The target was a sigma-70 family RNA polymerase sigma factor from Actinoplanes italicus, possibly just one domain of it. Its site was a largely helical surface with exposed hydrophobic side chains and some charged ones.

Target sequence: MPDVRVDSVDGPVTQRAAMLSALSALTSRQRAVIVLRFFCDLSVEQAAVELNCTAGTVKSQTSKALQAMRTAMTGEEAEVHRG

The starting design, a 63-residue minibinder: MISAKELEIIIFIAAMLLVENMASSEKKKRITERIEKKMEYKRENDPEIFDEALELYKEIEGQ

In silico complex, binder last:
């Protein structure tokens, strides 16, 4: 029953679908935050100024965005459990 | 696990989408210009990531 090993089944199509899913998981605010913080290399405070929000909001939206992307890229829909 | 290259591509595509959405809003023109300057820099200095991100971005936009 088990295909012991398949040669490179995680091809570009699988990665592409995962990346698209990760992008779809982000709200507009989360997308803006990660772009300013990690694409533009702005500090938390600089991003807060650009988005007209608090540093706390930037921090929380960054954390949520990173988690959402990781979840989408691993194929897990639910929260990670020890298992 | 997200590799560094995968994360860079995702963030680049997010930047392209953000520019498109914000371009319809005058209030966010400053943010858009900042992103576009970084995109130009990345295109000149890391064209492989730009090309991969652009290809996927075009698929998202339905072309």
């Amino acid at each position: 029953m088990p295909d012991v090993r398949v040669d490179s089944v995680d091809g570009p199509v699988t990665q592409r679908a995962a990346m698209l899913s990760a992008l779809s998981a982000l709200t507009s605010r989360q997308r803006a935050v990660i772009v300013l913080r990690f694409f533009c290399d702005l500090s938390v405070e600089q991003a807060a100024v650009e988005l007209n929000c608090t540093a706390g909001t930037v921090k929380s939206q960054t954390s949520k965005a990173l988690q959402a992307m990781r979840t989408a890229m691993t194929g897990e829909e639910a929260e990670v459990h020890r298992g | 696990m997200i590799s560094a290259k995968e994360l860079e591509i995702i963030i680049f595509i997010a930047a392209m989408l953000l520019v498109e959405n914000m371009a319809s809003s005058e209030k966010k023109k400053r943010i858009t210009e900042r992103i576009e300057k970084k995109m130009e820099y990345k295109r000149e200095n890391d064209p492989e990531i730009f090309d991969e991100a652009l290809e996927l971005y075009k698929e998202i936009e339905g072309q």

All structures, gains, losses and neutral effects described here were computed rather than measured. Each mutant was built on the baseline, the best design up to that point, and compared with it. A replacement carried forward only if its mutant became the new baseline.

Our calculations indicated that L to F at position 17, M to L at 22 and L to H at 56 were together neutral toward complex formation. Neither F17 nor L22 held a steady contact. On helix 3, H56 kept the leucine's contact with target M19 but lost target R16.

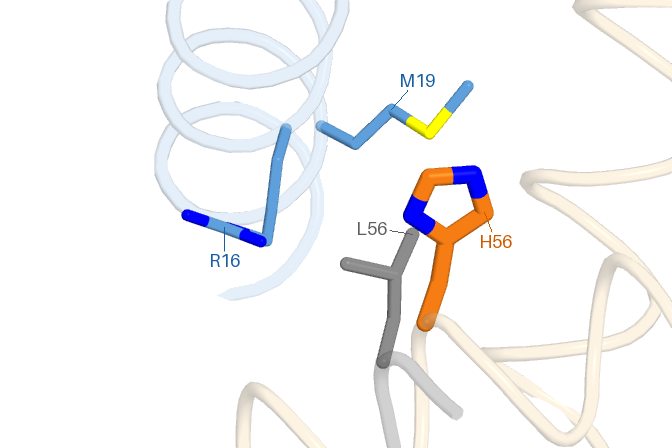
L to H at position 56 beside target R16 and M19, with the old side chain gray, the new one orange and target residues blue. These views use one predicted model apiece and draw its polar contacts as dashes; only those that persist from model to model count as bonds in the text.

For I to N at position 11, A to I at 15 and R to W at 30, the predicted verdict was a large loss. No reliable pose emerged. I11 had rested on target F38 and F39, A15 on target V35 and F39, and R30 had paired with target E50. A polar group in a hydrophobic patch, crowding or the lost charge could each have contributed.

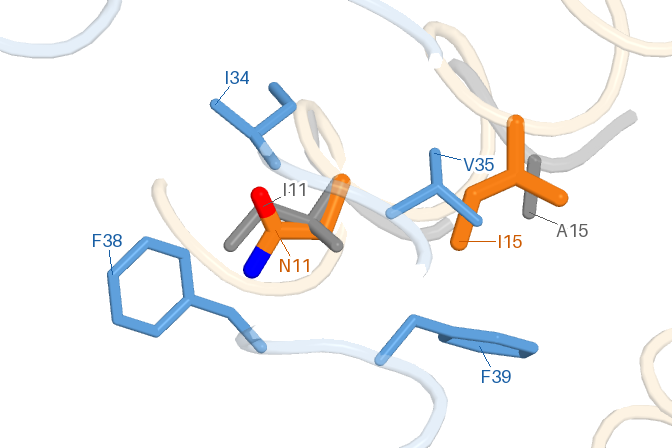
I to N at position 11 and A to I at 15, overlaid on the baseline pose near target I34, V35, F38 and F39.

When L became F at position 18 in helix 1, predicted binding stayed flat. The ring kept target A32 and V35 and reached L36, but the binder's R34 lost its salt bridge to target E50, possibly offsetting the extra packing.

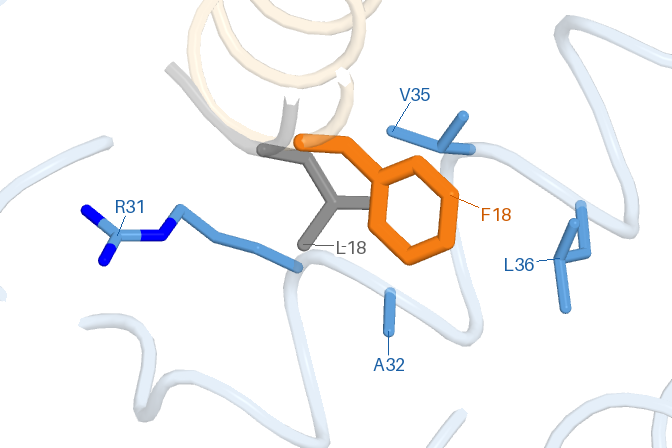
L to F at position 18 with target R31, A32, V35 and L36.

With R to Q at position 30 and K to P at 38, the binder was expected to bind worse. These helix 2 replacements removed salt bridges to target E50 and D41, respectively. P38 still touched target F39 and C40, but proline may also have strained the helix.

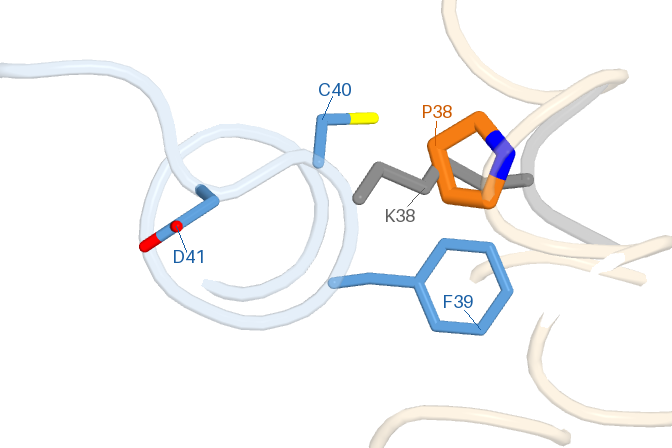
K to P at position 38 with target F39, C40 and D41.

The mutant with L to A at position 17 and K to L at 42 was dropped for weaker predicted binding. L17 had only grazed target R31, while K42 had lain against target F39. The mutant had no dependable pose, leaving the cause unclear.

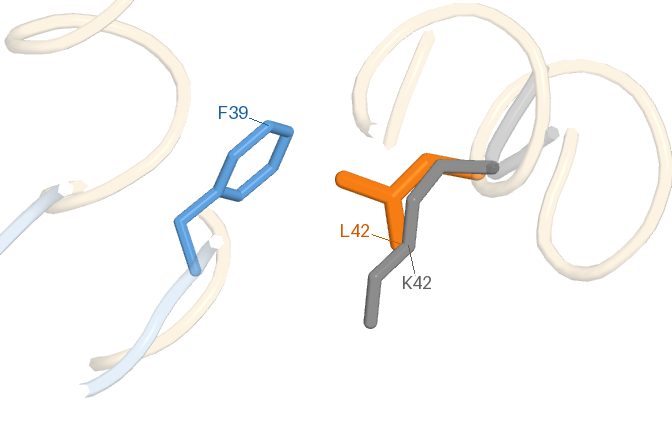
K to L at position 42, overlaid on the baseline pose near target F39.

Under I to F at position 60, modelled binding was better, and this mutant became the baseline. The isoleucine on helix 3 had touched only target L20, whereas phenylalanine also reached L23 and S24. The larger ring probably covered hydrophobic surface that had been left open.

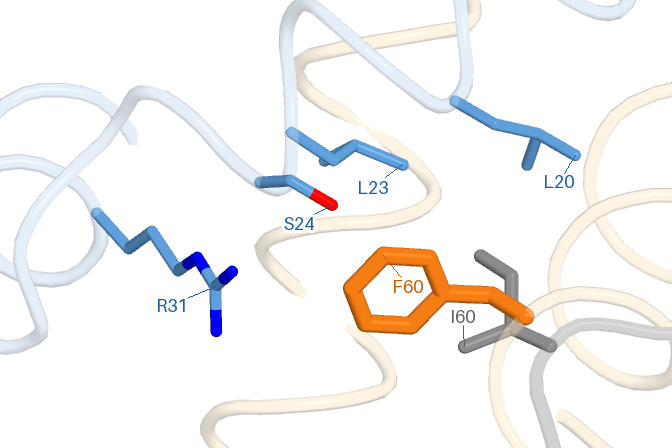
I to F at position 60 with target L20, L23, S24 and R31.

Calculations indicated that E to V at position 6 favored complex formation, so it was carried forward. The glutamate on helix 1 had hydrogen-bonded to target Q15 while lying against target M19 and M73. Valine gave up that bond and M73 but still touched Q15 and M19. Removing a charge beside the methionines may have been worth more than the hydrogen bond.

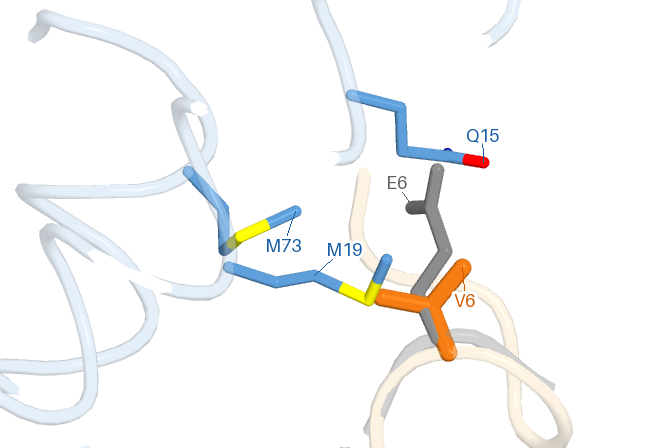
E to V at position 6 with target Q15, M19 and M73.

For L to W at position 7, the computed verdict was neutral. Tryptophan added target F38 and L66 to the leucine's contact with M69, so the wider footprint did not account for the result.

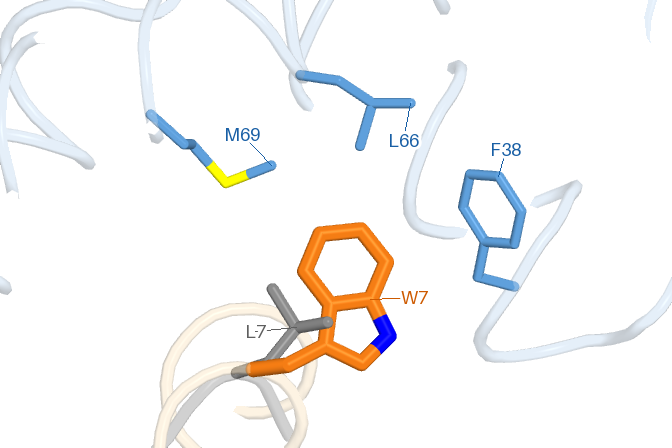
L to W at position 7 with target F38, L66 and M69.

When N became D at position 21, K became E at 58 and F became H at 60, predicted binding went down. Positions 21 and 58 had no steady contacts before or after. H60 kept target L20 and L23 but lost S24 and R31, which F60 touched in this baseline. The smaller, more polar ring was a plausible cause, though the binder's added negative charge could also have mattered.

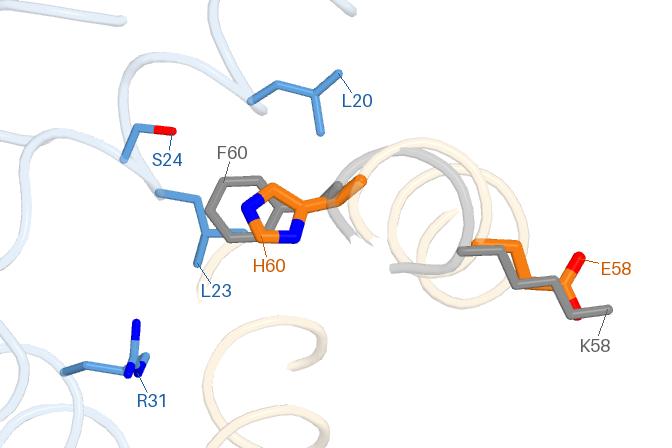
F to H at position 60 and K to E at 58 with target L20, L23, S24 and R31.

With A to L at position 14 and L to V at 18, the binder was expected to bind better, and both entered the baseline. A14 had touched only target R31, while L14 also met L23, L26 and I34, apparently filling a hydrophobic hollow. V18 retained target A32 and V35 and added R31. The two contributions could not be separated.

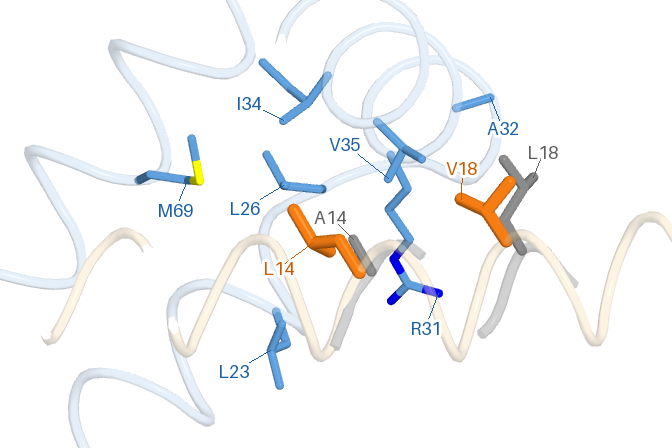
A to L at position 14 and L to V at 18 with target L23, L26, R31, A32, I34 and V35.

The mutant with L to D at position 14 was discarded, its predicted binding far worse. No credible pose remained. Aspartate would have put a charge among target L23, L26 and I34, a burial cost that nearby target R31 presumably could not repay.

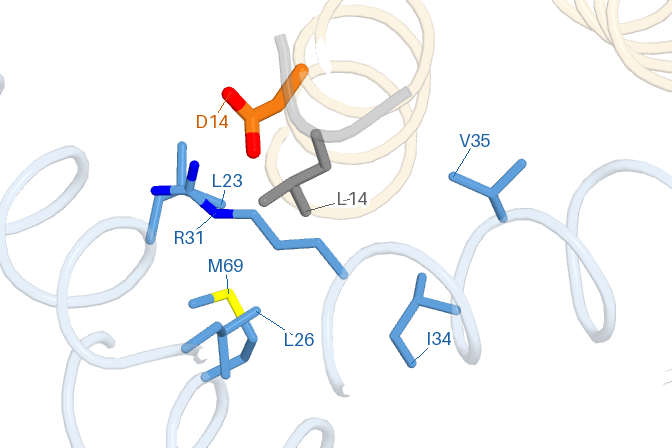
L to D at position 14 with target L23, L26, R31 and I34.

Under I to M at position 2, I to A at 13 and E to A at 59, modelled binding improved, and all three joined the baseline. M2, in the opening loop, still touched target M73, and A13 still touched target L23. A59 kept target L20 but surrendered the salt bridge to R16. Elsewhere, binder I11 gained target I34 and binder L56 gained target L23, suggesting that smaller side chains let the helices settle differently.

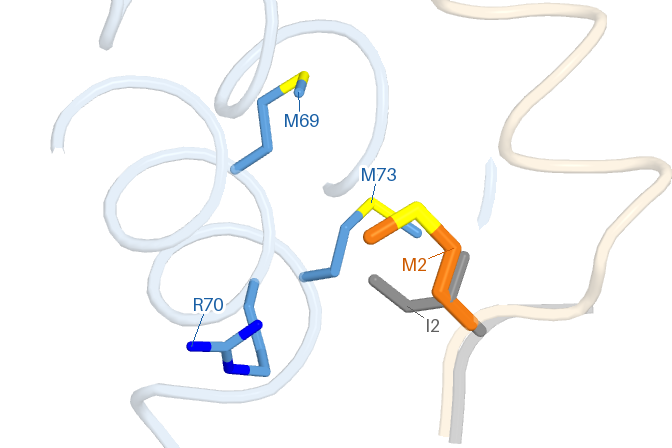
I to M at position 2 with target M69, R70 and M73.

Our calculations indicated that M to H at position 1, V to K at 18 and L to N at 56 together strongly disfavored complex formation. No trustworthy pose was found. M1 had only brushed target T74, but V18 had sat on target R31, A32 and V35, and L56 on target M19, L20 and L23. Lysine beside an arginine and asparagine on a hydrophobic patch were both plausible liabilities.

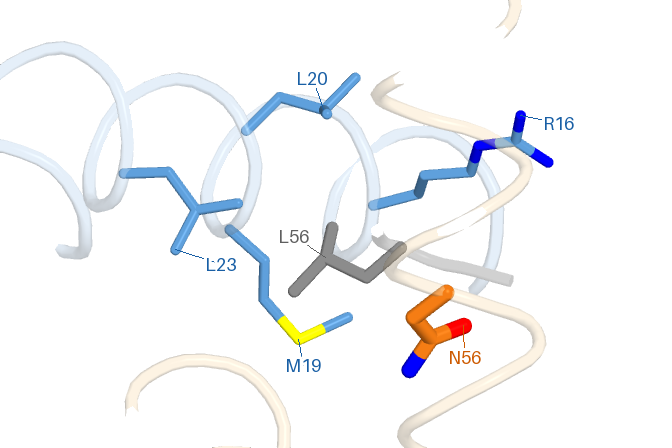
L to N at position 56, overlaid on the baseline pose near target R16, M19, L20 and L23.

For E to I at position 61, the predicted verdict was no real change. Neither side chain at this helix 3 position engaged the target steadily.

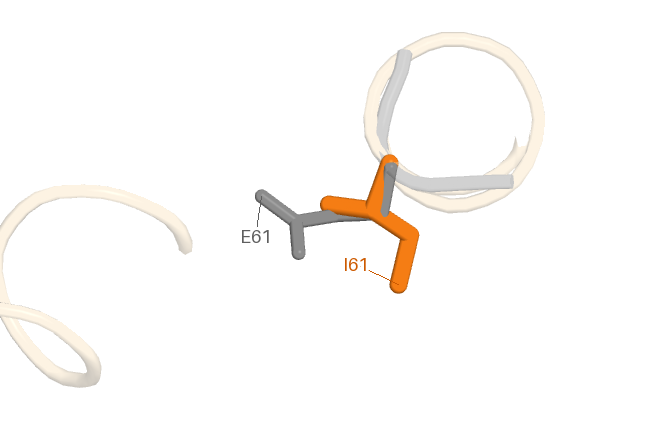
E to I at position 61, with no target residue close enough to draw.

When N became E at position 21, computed binding stayed level. Asparagine had made no steady contact, while glutamate formed a hydrogen bond to target S28 and a salt bridge to target R31. These may only have repaid the cost of shedding water.

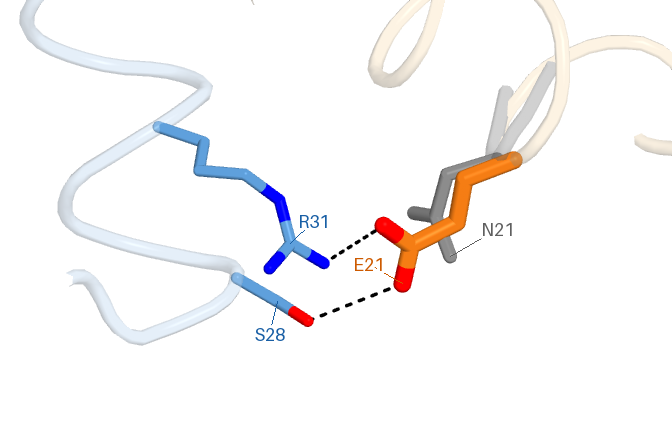
N to E at position 21 with target S28 and R31.

With T to V at position 32, the binder was expected to bind about the same. This helix 2 position made no lasting target contact with either side chain.

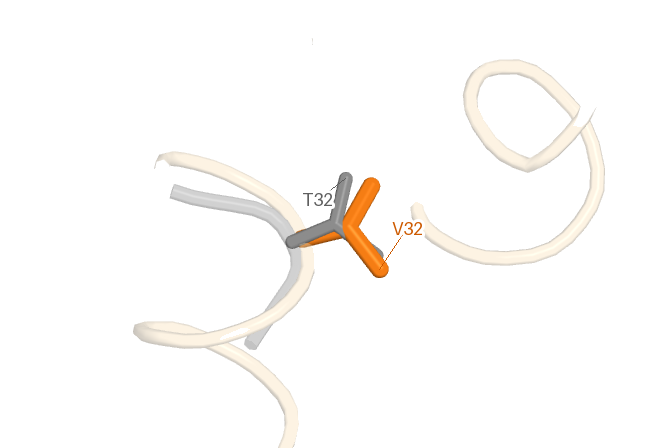
T to V at position 32, with no target residue near enough to show.

The mutant with L to I at position 14, M to N at 39 and L to F at 56 was rejected for much weaker predicted binding. I14 kept target L23 and R31 but traded L26 and I34 for V35, perhaps because its branched shape fitted the hollow poorly. N39 set a polar amide against target F39, and F56 exchanged target L23 for R16. No single replacement could be blamed.

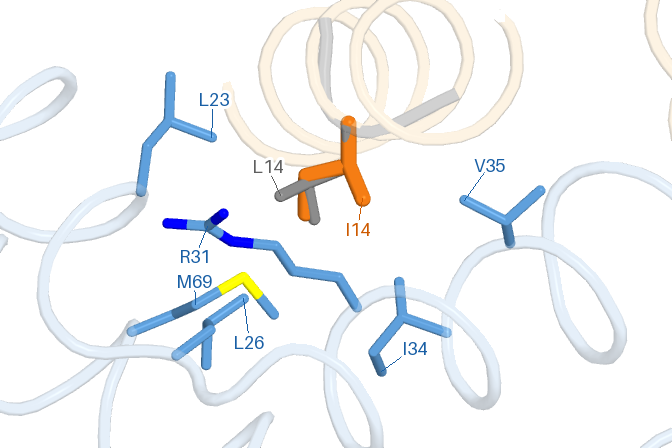
L to I at position 14 with target L23, L26, R31, I34 and V35.

The best design overall carried M2, V6, A13, L14, V18, A59 and F60. It was predicted to bind far better than the start, with a confidently modelled interface.

Final sequence: MMSAKVLEIIIFALAMLVVENMASSEKKKRITERIEKKMEYKRENDPEIFDEALELYKAFEGQ

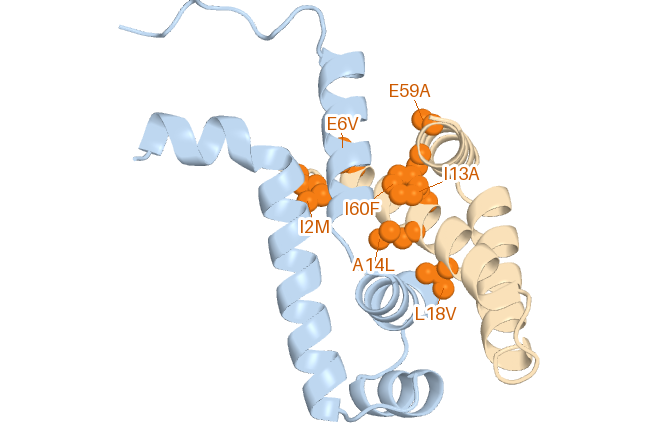
The final complex, with the target pale blue, the binder pale orange and side chains that differ from the start as orange spheres.

For this target, the predictions favored well-fitted hydrophobic packing. On binder helix 1, they favored valine over glutamate at position 6, near target M19, and leucine at 14, among target L23, L26, R31 and I34, with valine at 18 alongside it. On helix 3, they favored phenylalanine at 60 over target L20 and L23, with leucine retained at 56. Methionine at 2 and alanines at 13 and 59 helped as a group. Target F39 remained surrounded by binder I11, F12, A15, I35, M39 and the long chains of K38 and K42, with K38 also pairing with target D41.

The clearest thing to avoid was aspartate at position 14. Polar or charged replacements at 11, 18, 39 and 60, asparagine or phenylalanine at 56, and proline at 38 were also suspect, though each was tried only in combination. Extra bulk at 7 or 18, a new salt bridge from 21 and replacements away from the interface at 32 and 61 brought no predicted benefit.